The target is CheW from Pseudomonas, a coupling protein of bacterial chemotaxis, and the sequence used may be just one domain of it.

Target sequence: MQILVFQLAEAAAALPTTAIRQVLPLLRLTRFPAAPAGVAGLMNLHGAAIPVVDVTAMSGGPAARARQDTRILLVDFTLPEGDSRPLGLVVEGVAGVRRVTAR

The starting binder has 65 residues, with two helices joined by a long loop: MSDIELAFLIELLLALEKLLDLIVIVVVERDDDDSEEEAEKKAEKIIKNFKKNINEWEKIIEKQQ

The two are predicted to dock like this:
Amino acid sequence: MQILVFQLAEAAAALPTTAIRQVLPLLRLTRFPAAPAGVAGLMNLHGAAIPVVDVTAMSGGPAARARQDTRILLVDFTLPEGDSRPLGLVVEGVAGVRRVTAR
Amino acid sequence: MSDIELAFLIELLLALEKLLDLIVIVVVERDDDDSEEEAEKKAEKIIKNFKKNINEWEKIIEKQQ
Repeated sequence: MQILVFQLAEAAAALPTTAIRQVLPLLRLTRFPAAPAGVAGLMNLHGAAIPVVDVTAMSGGPAARARQDTRILLVDFTLPEGDSRPLGLVVEGVAGVRRVTAR
Repeated sequence: MSDIELAFLIELLLALEKLLDLIVIVVVERDDDDSEEEAEKKAEKIIKNFKKNINEWEKIIEKQQ
């Protein structure tokens, strides 16, 4: 299977590429002032306001830095009612896709 | 916080709980110095911080409701 590898504080982390709808550059985000740490804001993707999480901040680090290898991963999550909603994940140090084979 | 912002925060909270199950924290030595034990401790700290922040979000949501 294929995984996308990125940095998460002091460790590497990965998501299966099947969970990722799209890899986006770090887009401009609309912040909302009362949001707690870990909320990166909202992005406008084709007219839809999509909430974005700062995964580095959620892991205990400072807010993700706007570097060349910082990306927004567009993923879907399923609500308890069964509806699917888009979510943006800001991740640092995107290293690319790896193929993982295990027996 | 506004009702719209609160609704987004609740949606994010639900997503984060599911997301934590999906993210694989890979024990990868960035150089040859990290032992397997040190890498596991780093992963445990990351997970602990994630859960701590989720709990803080829950408290904020409860206070607004």

The site is a largely hydrophobic surface of strands, loops and a short helix. Binder helix 1 runs from target F32 and P36 across V53 to F77, the binder loop pairs with the backbone of target A12 and A14, and helix 2 lies against target M58 and S59. Nothing here was measured; all structures and binding effects are computational predictions.

F8W+L12R+L16M+F50H is predicted to be very harmful to binding. The original four side chains cover hydrophobic target residues, including L42, P51, V53 and M58. The mutant cannot be placed reliably, so its contacts are unknown, but putting a charged arginine and a polar histidine on that surface is a plausible cause.

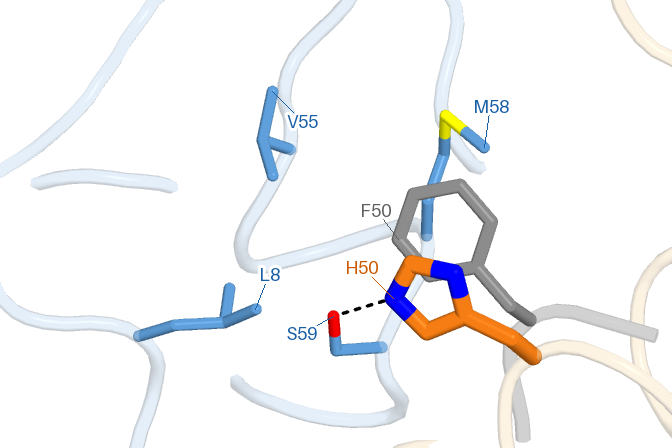
F50H beside target L8, V55, M58 and S59, with the old side chain gray, the new one orange and target residues blue. In every panel, a dashed line is a polar contact in that particular model; the text counts only contacts that most of the models share.

If E5V+R30K+K42H+N53L is applied, predicted binding goes down. Binder V5 still meets target F32, H42 gains contact with target E10 and A11, and K30 makes no lasting contact. Leucine at 53 stays against target M58 but cannot replace asparagine's hydrogen bond to its backbone, which may be the main cost.

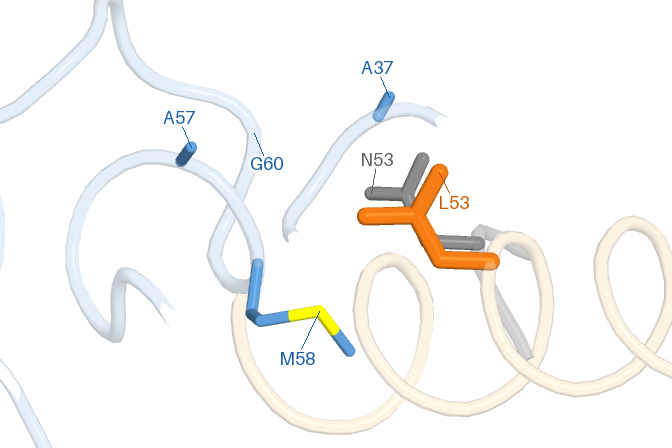
N53L with target A37, A57, M58 and G60.

According to the model, L16F+K45R increases binding, and it becomes the working design. Binder F16 offers a broader surface to the same target V53 and M58 that leucine touched. R45 forms a salt bridge with target E10, which lysine only grazed. Either or both could account for the gain.

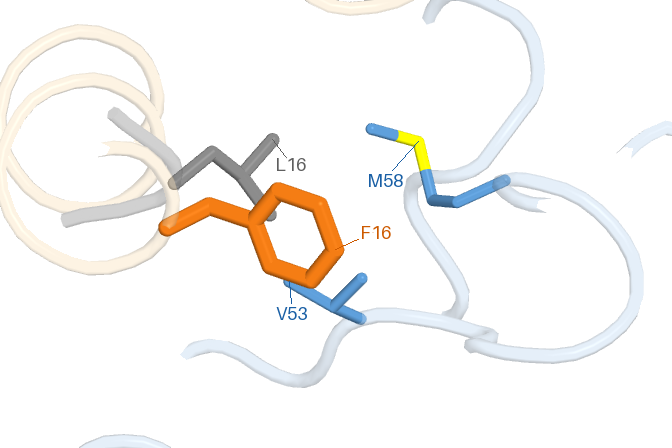
L16F with target V53 and M58.

With E5N+F16W, the binder is expected to bind less tightly. Binder N5 gives up glutamate's contact with target P33. W16 reaches further, to target V55 and L89, but binder A15, L19 and F50 each lose a contact, suggesting that the indole crowds its neighbors.

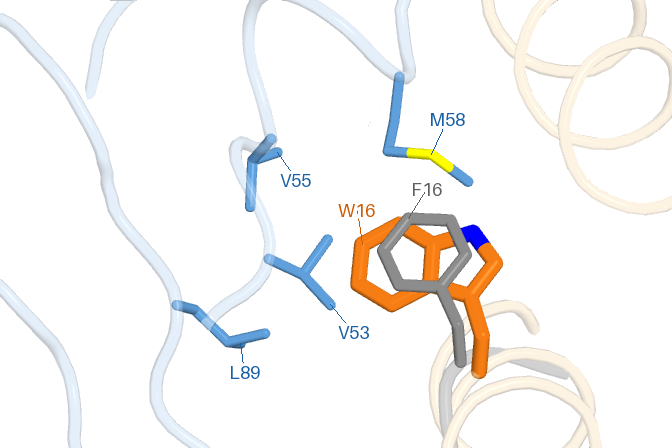
F16W with target V53, V55, M58 and L89.

The L19A+V26I mutant is modelled on a par with the working design and is not kept. Binder A19 leaves target L15 and L89 and touches F77 instead, and the salt bridge from binder E11 to target R85 disappears. I26 keeps its backbone bond to target A12 and adds packing with V5 and A13, perhaps offsetting those losses.

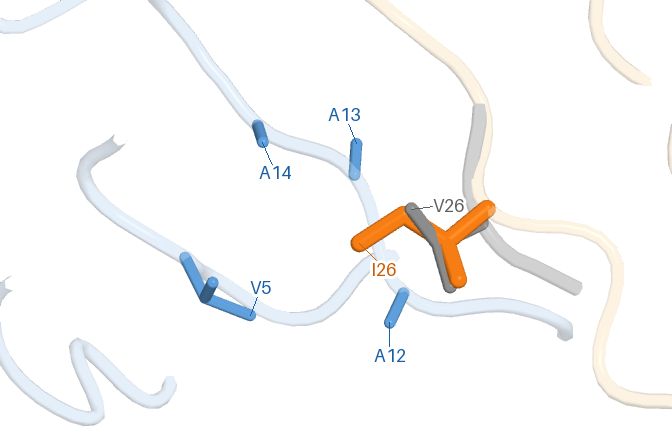
V26I with target V5, A12, A13 and A14.

The computed effect of L14Y+L22A+F50L is unfavorable. Binder Y14 gains packing with target F77, L79 and P80, while A22 replaces a leucine that was only loosely engaged. L50 keeps the backbone bond to target M58 but no longer reaches V55, so the missing ring may outweigh what tyrosine adds.

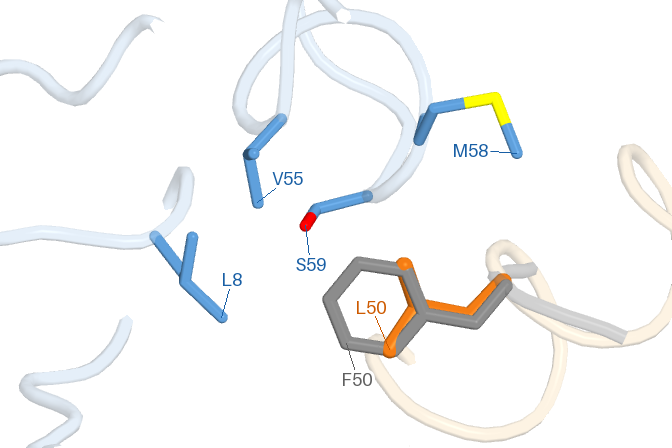
F50L with target L8, V55, M58 and S59.

F50N+N53F is predicted to harm binding. Binder N50 makes hydrogen bonds to target M58 and S59 but abandons the hydrophobic packing, while F53 spreads over target A37, G38, A57 and M58 and loses asparagine's hydrogen bond. These sites seem to prefer the ring at 50 and the amide at 53.

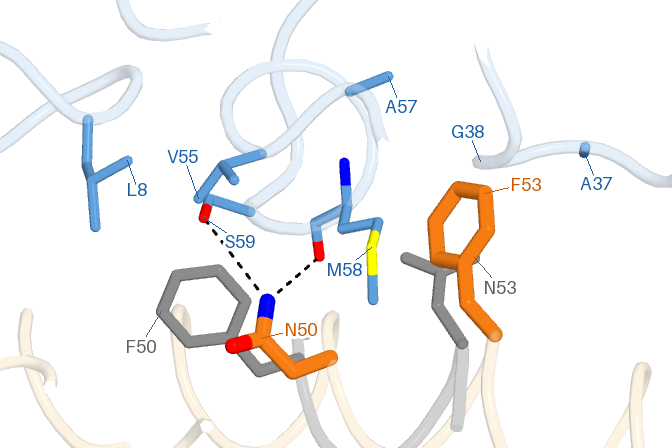
F50N+N53F with target L8, A37, G38, V55, A57, M58 and S59.

Apply L12S+L14I+K18Q+I46T and predicted binding goes up, so all four are carried forward. Binder I14 and Q18 both settle against target F77, and Q18 hydrogen-bonds to the backbone of T78, which lysine was only brushing in the working design. Binder I23 also gains target F6 and A13. These gains may pay for the smaller S12 and T46, which largely withdraw from the patches around target V53 and L8, respectively.

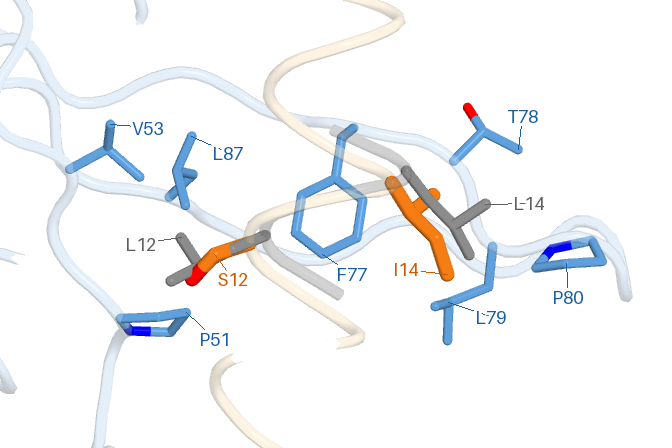
L12S+L14I with target P51, V53, F77, T78, L79, P80 and L87.

In the model, I23M+R30K+F50I+W57L decreases binding sharply. Binder M23 extends to target L15 and V55, and K30 only skims the surface. The losses are in helix 2: I50 drops target L8, V55 and the backbone bond to M58, and L57 gives up tryptophan's broad packing and its bond to the backbone of target A37. Removing both aromatics probably loosens that helix's hold.

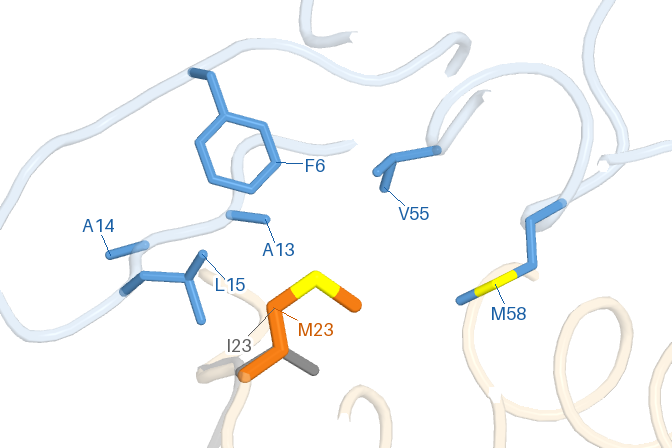
I23M with target F6, A13, A14, L15, V55 and M58.

With L22K+V27P+R30K+W57L, the binder is expected to bind about as tightly, and the working design stands. Binder K22 stays peripheral and P27 makes no stable contact. L57 holds only target P36 and V39, but K30 now hydrogen-bonds to target Q7 and the backbone of L8, possibly compensating. Since R30K and W57L are tolerated here, suspicion for the previous drop shifts toward F50I.

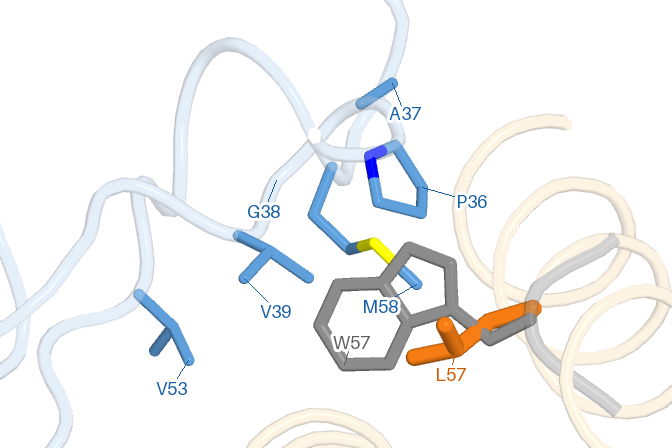
W57L with target P36, A37, G38, V39, V53 and M58.

The A15W+R30M mutant is computed to perform far worse than the working design. Binder residue 30 is unengaged before and after. W15 meets the same target F77 and L87 as alanine, while binder Q18 loses its bond to target T78. Most likely there is little room here, and the indole displaces the helix.

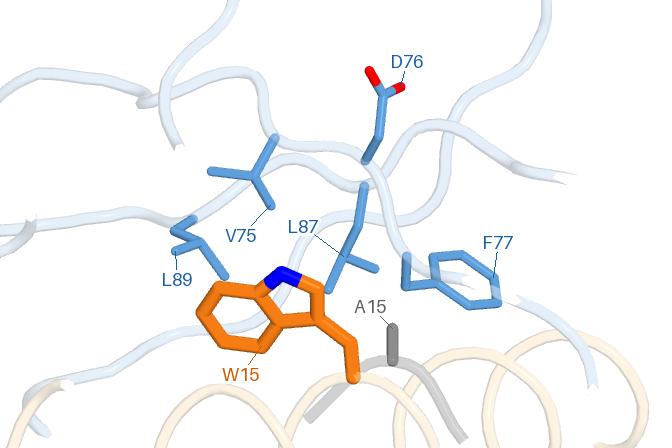
A15W with target V75, D76, F77, L87 and L89.

E11L+R45Q has essentially no predicted effect and is not adopted. Binder L11 stays on target F77 but loses the salt bridge to R85, and Q45 loses the one to target E10. Neither ion pair appears essential, perhaps because exposed charges are nearly as well satisfied by water.

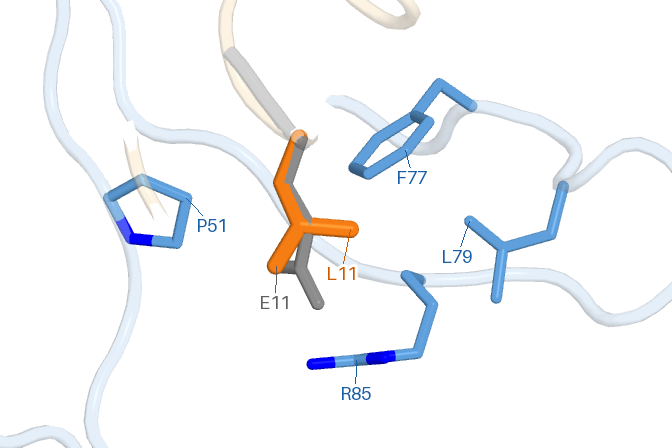
E11L with target P51, F77, L79 and R85.

For predicted binding, L9M+F50I+N53M is very harmful. Binder M9 sits on target P36 as leucine did. I50 retains only target S59, and M53 touches target A37 and M58 without asparagine's hydrogen bond. Both bonds to the M58 backbone are therefore gone, along with the ring's packing, which is the likely explanation.

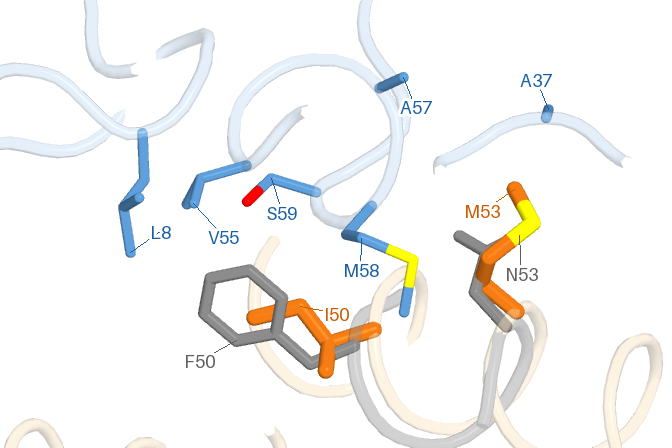
F50I+N53M with target L8, A37, V55, A57, M58 and S59.

If I23V+R45E is introduced, modelled binding falls. The shorter binder V23 touches target L15 instead of F6 and A13, and E45 loses the salt bridge to target E10. Glutamine was tolerated at 45, so repulsion between the two glutamates, the reduced reach at 23, or both may be responsible.

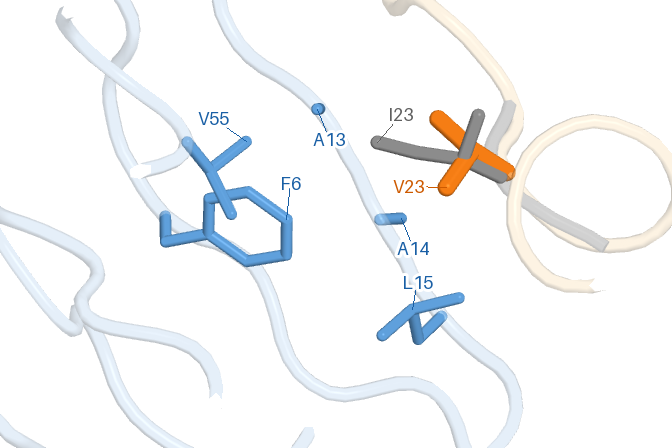
I23V with target F6, A13, A14, L15 and V55.

The model has F8V+L19I+I23M increasing binding, making this the working design. Binder V8 keeps target F32 and L42 while releasing P51, and binder I4 now reaches F32 as well. I19 adds target V75 to L15 and L89, and M23 holds target F6 and A13 as isoleucine did. Helix 1 may simply seat better, though no single substitution can be credited.

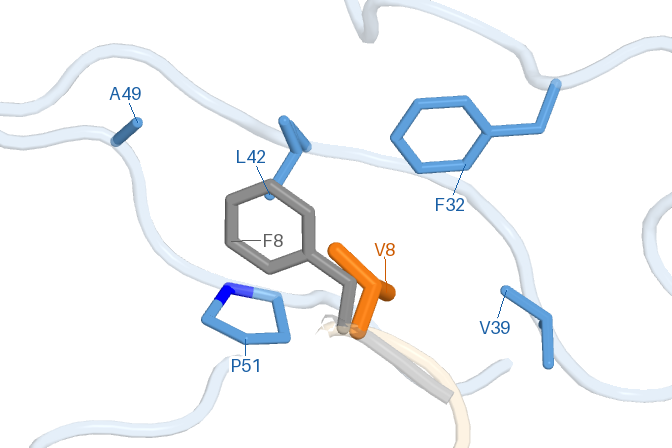
F8V with target F32, V39, L42, A49 and P51.

With A15G+L22K+K51E, the binder is expected to bind just as tightly, and the substitutions are not kept. Binder G15 loses most of alanine's contact with target F77 and L87, while binder F16 picks up target V55. Residue 22 remains at the margin, and residue 51 stays off the interface with either charge.

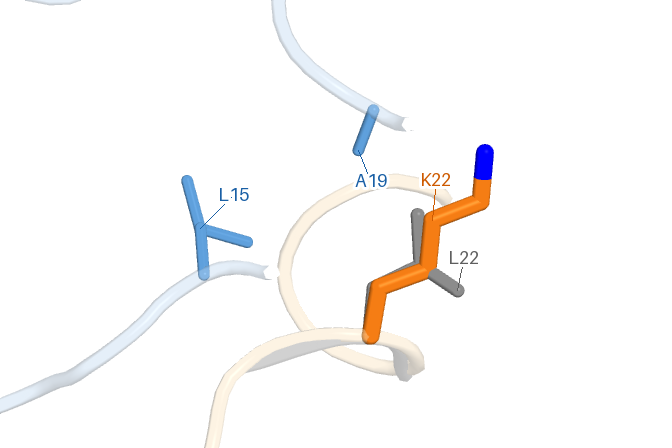
L22K with target L15 and A19.

The best design overall carries F8V+L12S+L14I+L16F+K18Q+L19I+I23M+K45R+I46T. It is predicted to bind far better than the start, with a confidently modelled interface.

Final sequence: MSDIELAVLIESLIAFEQILDLMVIVVVERDDDDSEEEAEKKAERTIKNFKKNINEWEKIIEKQQ

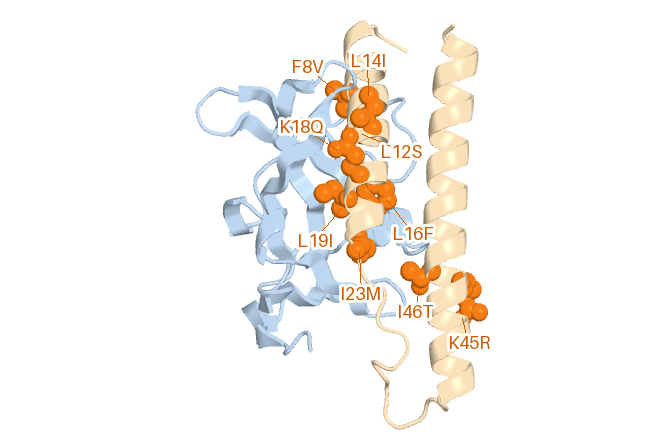
The final complex, with the target pale blue, the binder pale orange and side chains that differ from the start as orange spheres.

The predictions favor a hydrophobic interface held in register by bonds to the target's backbone, although substitutions always came in groups and individual roles are inferred. In helix 2, keep binder F50 against target L8, V55 and M58, and N53 bonded to the M58 backbone; every mutant that changes either is predicted to bind worse. W57 covers the target loop from P36 to V39, though leucine can be tolerated. In the binder loop, keep the backbone pairing of V24 and V26 with target A14 and A12, and use methionine or isoleucine at 23 to reach target F6 and A13.

Along helix 1, the models favor fit over bulk: valine at 8, a small residue at 15, phenylalanine at 16 on target V53 and M58, and isoleucine at 19. Binder I14 and Q18 suit target F77, with the amide bonding to T78, and serine is acceptable at 12. The salt bridges from binder E11 and R45 look optional, and positions 22 and 51 appear permissive. The choices associated with weaker predicted binding, and so best avoided, are tryptophan at 8, 15 or 16, arginine at 12, and an acid at 45 facing target E10.